Varying a nanobody against the phosphohistidine phosphatase SixA

The starting design is a 118-residue nanobody modelled against SixA from Planctomycetota.

Target sequence: MRLYLVRHGDARPKSEDPQRHLSATGRTQAHRMADFLRPLGLRVGAIWHSTRVRAMETAACLSGAVTADDGLIERDDLAPKDPVDTMVRAVRKSDRDLMIVGHLPYLGNLASKLLTGDEEAVGLRFAPAAAICLRFDAQDGWRINWMVTPALAGGTAR

Starting nanobody: QVQLVESGGGLVQPGGSLRLSCVDSRSISGAIALNWYRQAPGKERELVAALMPGTDPYYADSVKGRFTISRDNAKNTVYLQMRDLKPEDTAVYYCNLVLRRARGGNPWGQGTQVTVSS

Backbone model:
Amino acid sequence: MRLYLVRHGDARPKSEDPQRHLSATGRTQAHRMADFLRPLGLRVGAIWHSTRVRAMETAACLSGAVTADDGLIERDDLAPKDPVDTMVRAVRKSDRDLMIVGHLPYLGNLASKLLTGDEEAVGLRFAPAAAICLRFDAQDGWRINWMVTPALAGGTAR
Amino acid sequence: QVQLVESGGGLVQPGGSLRLSCVDSRSISGAIALNWYRQAPGKERELVAALMPGTDPYYADSVKGRFTISRDNAKNTVYLQMRDLKPEDTAVYYCNLVLRRARGGNPWGQGTQVTVSS
């Protein structure tokens, strides 16, 4: 099974936009990731996203690059500081690949919990719109398959 | 089954203009995003323009400054105004809506051919 974790793109500050839609930079970041992912032909059961507009908009950008059989699905258990254990169970029950668009620290905590059993063991930090692919198999358990940032996808890797 | 109908394609000389339309029999006001893609022969489908409520339009670098995406909610229509057309703009153009909970995926149109040739 593959799980794709994506942090939302850069968002406008609350002082400019109370709902914090993606900034122009955030849209560019998300579309660069979409362009990078498109030739990979990714197929998931769904793209799950948090209730925050910036996560929904990031998921919308990716939906043109990733085939999601059930489309975009909003979940109320993906807020930045929500507990991850419910999502660990949901991911373990899935018989299909999944993409989750959300926030830090949640995505880092979720990844650490899957990889080690301890949500605080690994300090994974995502750049805005960055993606990590985790892979599960019965022999090895959860492993990091790859990580990519919009800078790397855009050919400005460092 | 959702039906999106693209129109306004055709044959045009380099430097010319076309306006593409995409009509949904339902309402576009609930869509998360409104997109135009294109696919040239032998190439992958690429995003050309996108419009999300509350944000400025997004354009691919290859069309920025020449193409304009817009919407008319009263007519349930998305437009792509194309100016200063070039031979490399030759492609089938598709509209796409991103909807909440779109089982079976997000709706696509059948496409409209744009050919830029002298």

Numbering runs sequentially along each chain, not by an antibody scheme. The nanobody's CDR2 lies against the target's His21 and its helical residues Arg27, His31, Glu57 and Cys61. CDR1 rests on target Met56, while CDR3 covers target Ala60 and forms backbone hydrogen bonds with target Asp69 and Leu72. Framework residues reach target His31 and Pro39.

All structures and effects here are computed, and none is confirmed by experiment. Each candidate adds mutations to the parent sequence, the best nanobody so far, and is compared with it.

Candidate 1. In CDR2, Thr55 to Ser is paired with Asp56 to Asn. The threonine rests against target His21 and Arg27, and the aspartate makes a backbone hydrogen bond to that arginine. In this variant, predicted recognition of the target is intact, and the parent sequence stays. Ser55 makes only glancing contacts, while Asn56 keeps the bond, which suggests that it needs no negative charge at position 56.

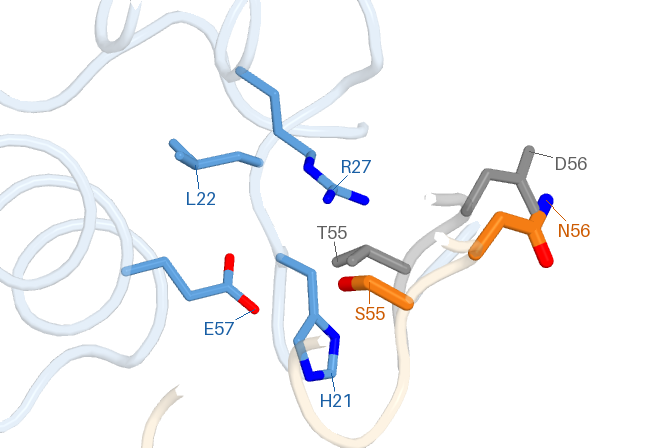
Thr55 to Ser and Asp56 to Asn with target His21, Arg27 and Glu57, showing old side chains in gray, new ones in orange and target residues in blue. The close-ups each come from a single predicted structure, whose polar contacts are dashed; the text counts only contacts that most of the models share.

Candidate 2. Also in CDR2, Gly54 to Tyr accompanies Tyr58 to Asp. The glycine grazes target His21, and the old tyrosine leans on target His31. Set against the parent sequence, this variant's predicted binding is superior, and both mutations are carried forward. Tyr54 now lies against His21, while Asp58 forms a salt bridge with target Arg27 and a hydrogen bond to His31. A carboxylate suits these neighbors, though this pair alone cannot apportion the credit.

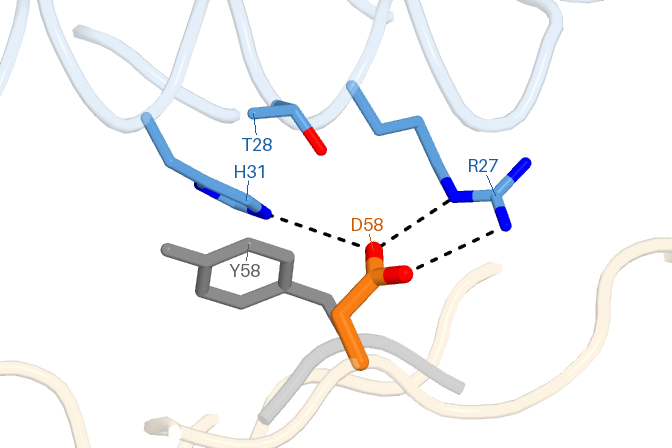
Tyr58 to Asp with target Arg27, Thr28 and His31.

Candidate 3. CDR3 receives Val98 to Asn and Arg100 to Phe. The valine sits on target Ala60, and the arginine brushes target Met56 and Leu72. I'd call the pair a heavy loser for predicted binding, and it is dropped. The nanobody can no longer be placed reliably, so no new contacts can be read. A polar amide may suit the nonpolar Ala60 patch poorly, but either mutation could be responsible.

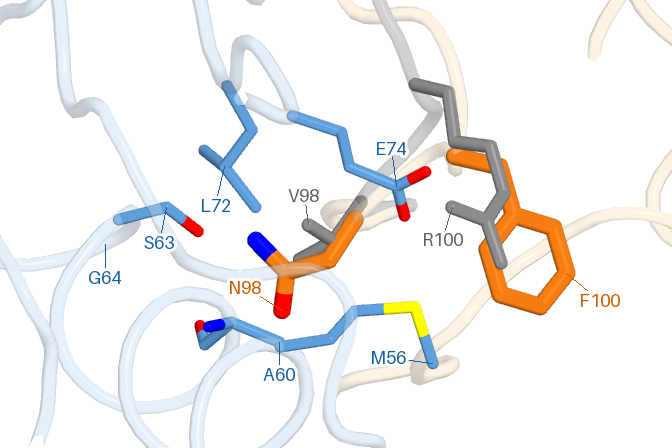
Val98 to Asn and Arg100 to Phe, laid onto the parent's pose, with target Met56, Ala60 and Leu72.

Candidate 4. Pro53 to Arg in CDR2 joins Gly104 to Arg in CDR3. The proline just reaches target Glu57, and the glycine bonds backbone to backbone with target Asp69. With these in place, the nanobody is expected to bind worse, so neither is kept. Arg53 finds no consistent partner, and Arg104 skims target Asp69 and Asp70 without the backbone bond. Replacing proline and glycine may disturb the loop shapes, and nearby acids do not guarantee a salt bridge.

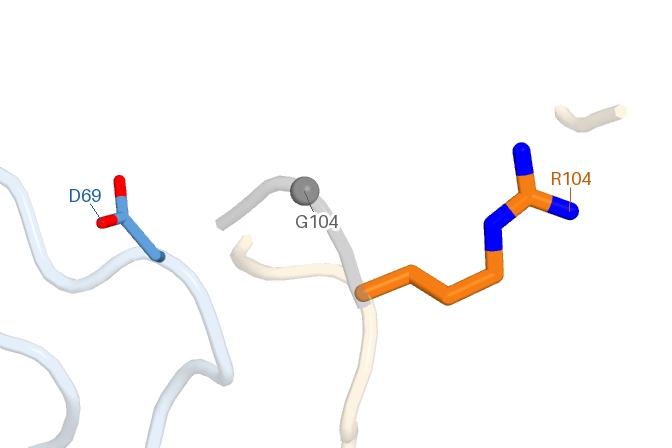
Gly104 to Arg with target Asp69.

Candidate 5. Arg103 to Lys changes a CDR3 residue in faint contact with target Asp69 and Asp70. After this mutation, predicted affinity is on a par with the parent sequence, which stays. Lysine keeps both the charge and the faint contact, so the two bases seem interchangeable here.

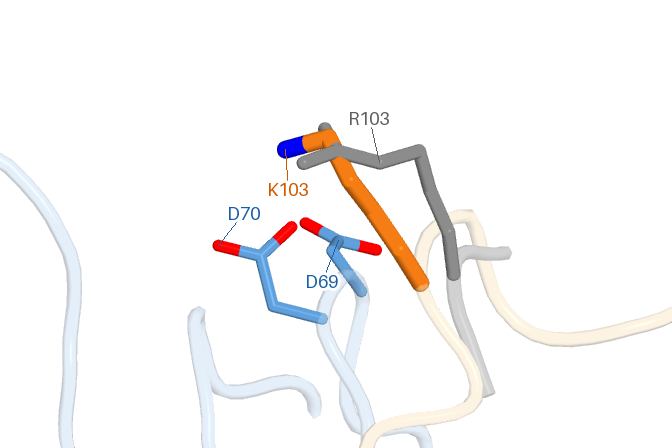
Arg103 to Lys with target Asp69 and Asp70.

Candidate 6. Asp58 to Ser replaces the CDR2 residue that bridges to target Arg27 and hydrogen bonds to target His31. In this variant, predicted recognition is far poorer, and the aspartate stays. Serine hardly reaches either partner, probably because it is both shorter and uncharged.

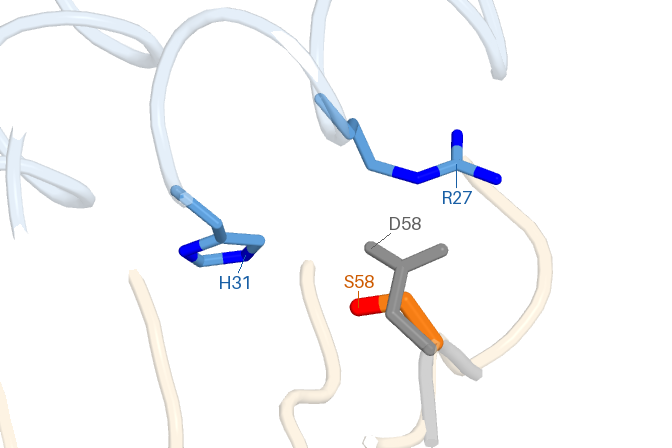
Asp58 to Ser with target Arg27 and His31.

Candidate 7. Asp58 to Phe comes with Arg100 to Leu. The aspartate engages target Arg27 and His31, and the arginine lightly contacts target Met56 and Leu72. Beside the parent sequence, modelled binding is inferior, and the pair is discarded. Phe58 lies against His31 and Leu100 against Leu72. These nonpolar contacts apparently fail to repay the lost polar bonds, although the two effects are not separated.

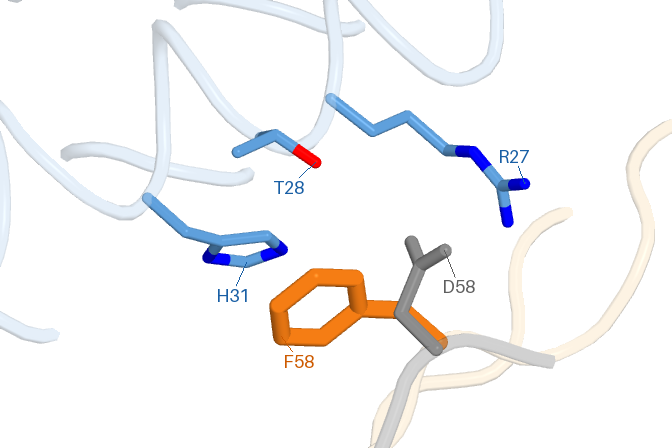
Asp58 to Phe with target Arg27, Thr28 and His31.

Candidate 8. Asp58 to Leu puts a similarly branched but nonpolar side chain where the carboxylate meets target Arg27 and His31. I'd call it a loser for predicted binding, and it is not kept. Leucine touches both residues but bonds to neither, even as the framework gains contacts with target Arg38 and Pro39. Filling the space seems insufficient.

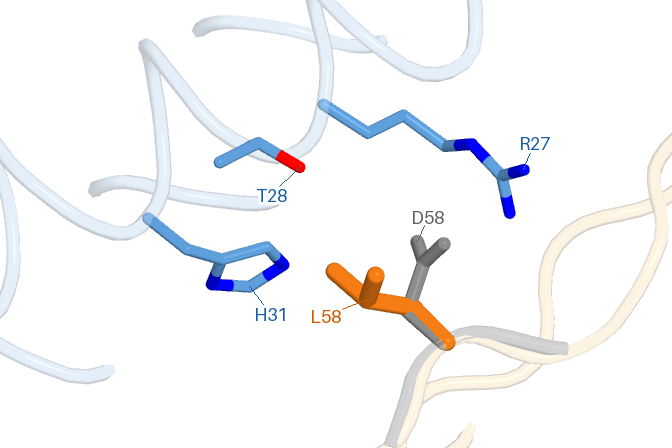
Asp58 to Leu with target Arg27, Thr28 and His31.

Candidate 9. Asp58 to Gln offers target Arg27 and His31 a longer, neutral amide in place of their acidic partner. With it, the nanobody is expected to bind much worse, so the parent sequence stands. Glutamine hydrogen bonds to Arg27 but loses the salt bridge and the hold on His31. Polarity alone appears no substitute for aspartate, though the contacts do not explain why glutamine fares worse than leucine.

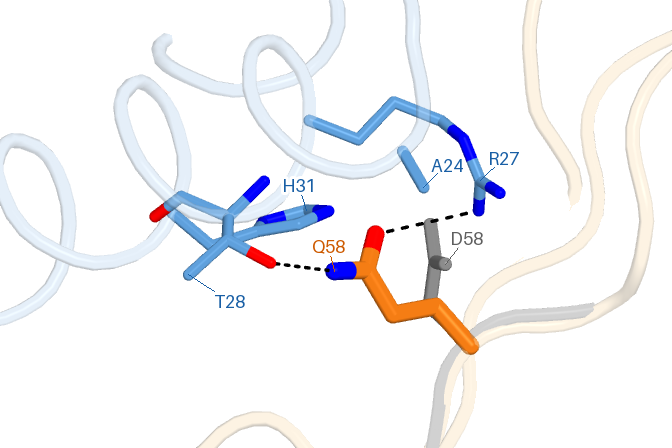
Asp58 to Gln with target Arg27, Thr28 and His31.

Candidate 10. CDR3 takes Arg103 to Ser and Gly104 to Leu. The arginine skims target Asp69 and Asp70, and the glycine bonds to the Asp69 backbone. After these mutations, the model shows a loss in affinity, and both are dropped. Only marginal contacts remain at these positions. As in candidate 4, the backbone bond disappears with the glycine, hinting that the loop needs its flexibility, though both candidates carry another mutation.

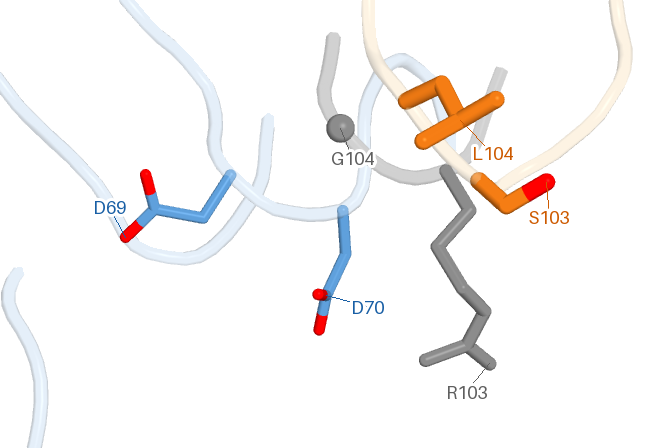
Arg103 to Ser and Gly104 to Leu with target Asp69 and Asp70.

Candidate 11. Ala33 to Met lengthens a CDR1 side chain that only just meets target Ala60. In this variant, predicted recognition is better, and it becomes the parent sequence. Methionine settles against target Ala60 and Cys61. Its flexible, nonpolar chain probably fills space that alanine leaves open beside this helix.

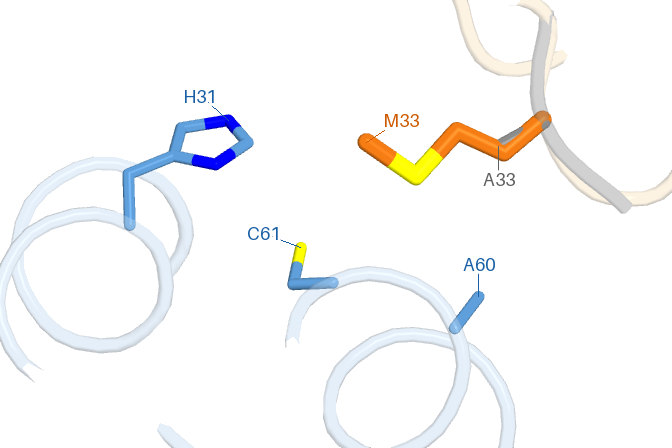
Ala33 to Met with target His31, Ala60 and Cys61.

Candidate 12. Thr55 to Ser in CDR2 is combined with Arg101 to Gly in CDR3. In the current parent, the threonine rests on target Arg27 and the arginine merely grazes target Leu72. Against that parent, computed binding is superior, and both mutations are carried forward. Ser55 hydrogen bonds to target Arg12 and Arg27, while Gly101 restores the starting design's backbone bond with Leu72. Smaller residues may let both loops seat better. Serine makes no such bonds in candidate 1, so its role seems to depend on its surroundings.

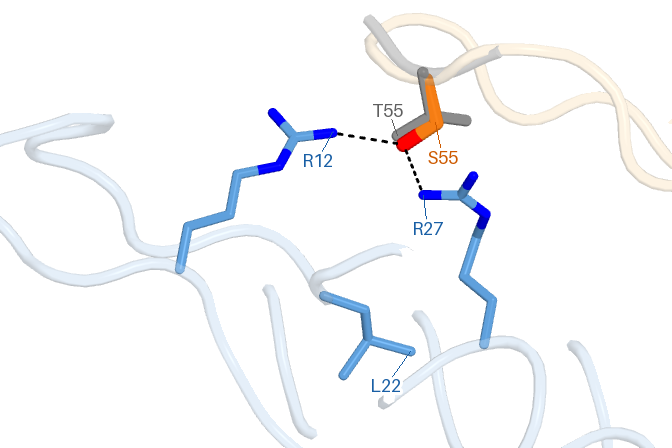
Thr55 to Ser with target Arg12, Leu22 and Arg27.

Candidate 13. Asp58 to Ser is now paired with Arg100 to Lys. The aspartate holds target Arg27 and His31, and the arginine now lies on target Met56. I'd call this pair a loser for predicted binding, and the parent sequence stays. Ser58 again falls short of its partners. Lys100 gains a salt bridge with target Glu74, which apparently cannot make up the loss.

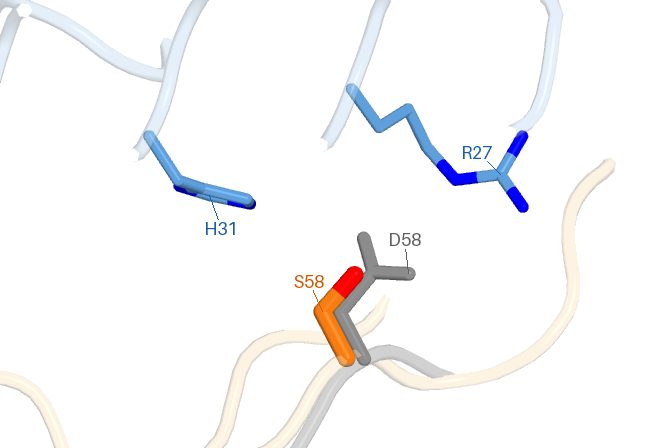
Asp58 to Ser with target Arg27 and His31.

Candidate 14. Asp58 to Tyr returns the starting residue to the position bonded to target Arg27 and His31. With it, the nanobody is expected to bind worse, and aspartate is retained. The ring contacts target Thr28 and His31 without the polar bonds, and the nanobody's Arg100 slips off target Met56. This single reversion supports a real contribution from Asp58 in candidate 2.

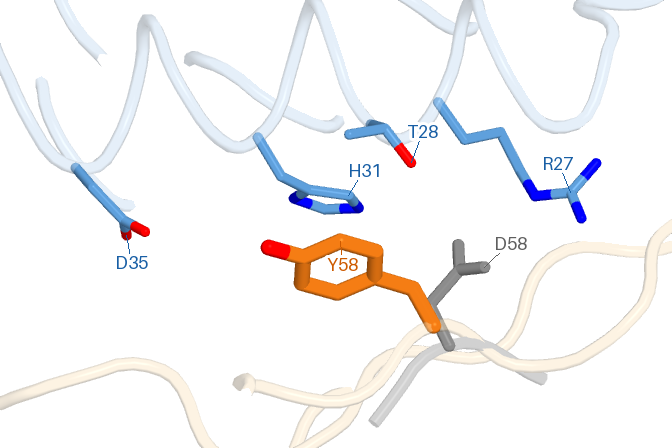
Asp58 to Tyr with target Arg27, Thr28, His31 and Asp35.

Candidate 15. Met33 to Ala and Ser55 to Thr restore two starting residues. The methionine covers target Ala60 and Cys61, and the serine bonds to target Arg12 and Arg27. After these mutations, predicted affinity falls, and neither is kept. Ala33 scarcely reaches Ala60, and Thr55 touches Arg27 without either hydrogen bond. Threonine's extra methyl may misalign its hydroxyl, but losing methionine could by itself explain the decline.

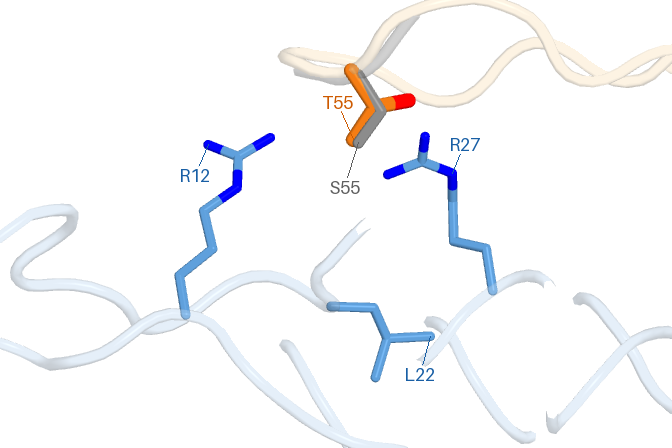
Ser55 to Thr with target Arg12, Leu22 and Arg27.

Candidate 16. Ser55 to Asn accompanies Gly101 to Ala. The serine bonds to target Arg12 and Arg27, and the glycine to the target's Leu72 backbone. In this variant, predicted recognition is far poorer, and the parent sequence stands. Asn55 has no lasting contact, and Ala101 loses the backbone bond. CDR2 also shifts, parting Tyr54 from target Arg12 and Asp58 from target His31. One or both positions may have little room for extra bulk.

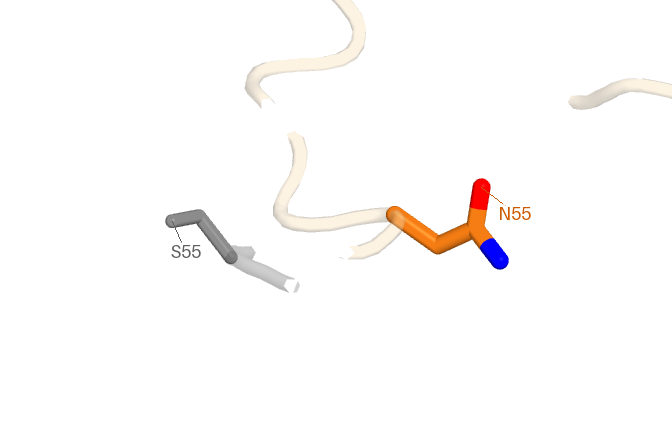
Ser55 to Asn, with the parent laid onto the new pose and no target residue near enough to draw.

Candidate 17. Met33 to Tyr and Arg100 to Trp introduce aromatic rings. The methionine sits on target Ala60 and Cys61, and the arginine on target Met56. Compared with the parent sequence, modelled binding is greatly inferior, and both are discarded. The rings keep those contacts, and Tyr33 hydrogen bonds to target His31, but Asp58 loses its own bond to that histidine. Competition for His31 or crowding by either ring could be the cause.

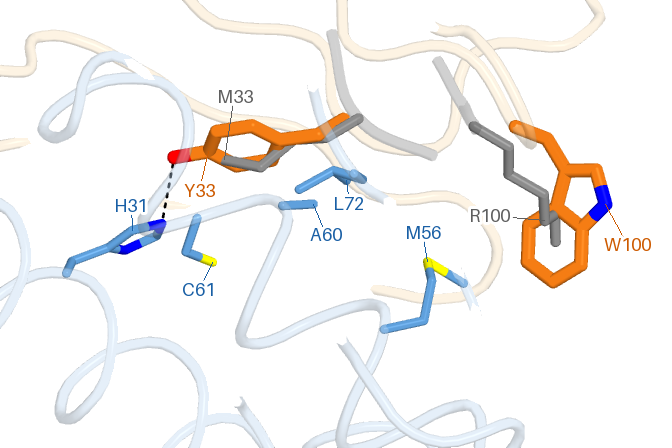
Met33 to Tyr and Arg100 to Trp with target His31, Met56, Ala60 and Cys61.

Candidate 18. Gly105 to Leu alters a CDR3 residue that bonds backbone to backbone with target Asp69. I'd call it neutral for predicted binding, and the parent sequence stays. Leucine keeps no regular contact with the target, so this particular bond appears dispensable.

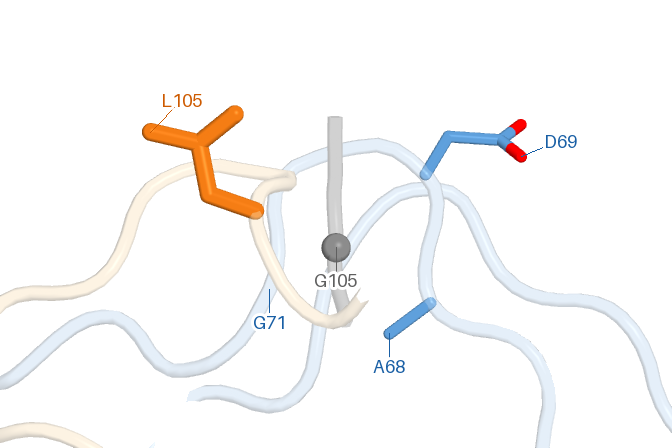
Gly105 to Leu with target Ala68, Asp69 and Gly71.

The best design overall is candidate 12, which carries Ala33 to Met, Gly54 to Tyr, Thr55 to Ser, Tyr58 to Asp and Arg101 to Gly. Its interface is confidently modelled, and its predicted binding is far better than that of the starting design.

Final nanobody: QVQLVESGGGLVQPGGSLRLSCVDSRSISGAIMLNWYRQAPGKERELVAALMPYSDPDYADSVKGRFTISRDNAKNTVYLQMRDLKPEDTAVYYCNLVLRGARGGNPWGQGTQVTVSS

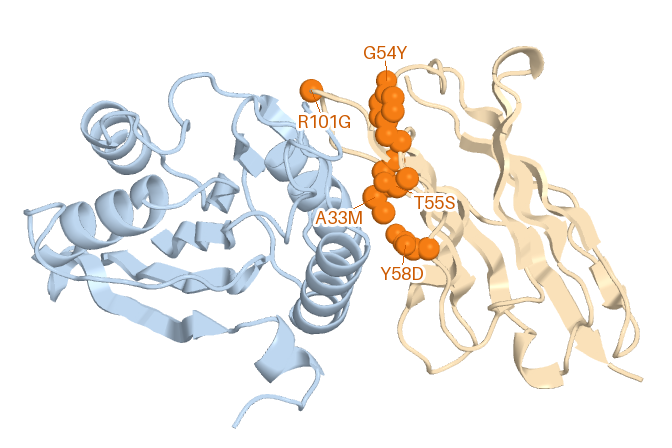
The final complex, with the target pale blue, the nanobody pale orange and side chains that differ from the start as orange spheres.

Above all, the predictions favor aspartate at nanobody position 58, where it engages target Arg27 and His31 together and outperforms every replacement tried. They also favor a flexible, nonpolar methionine at 33 against target Ala60 and Cys61. With less certainty, since these positions change only in pairs, they favor tyrosine at 54 against target His21, a small serine at 55 by target Arg12 and Arg27, valine at 98 on target Ala60, and glycines at 101 and 104 for backbone bonds to target Leu72 and Asp69.

Lysine at 103 and leucine at 105 appear tolerated. The predictions argue against giving up the charge at 58, enlarging 55 and 101 together, replacing Gly104, or placing bulky rings at both 33 and 100. New contacts seem to help this target's binder only when the key existing ones survive.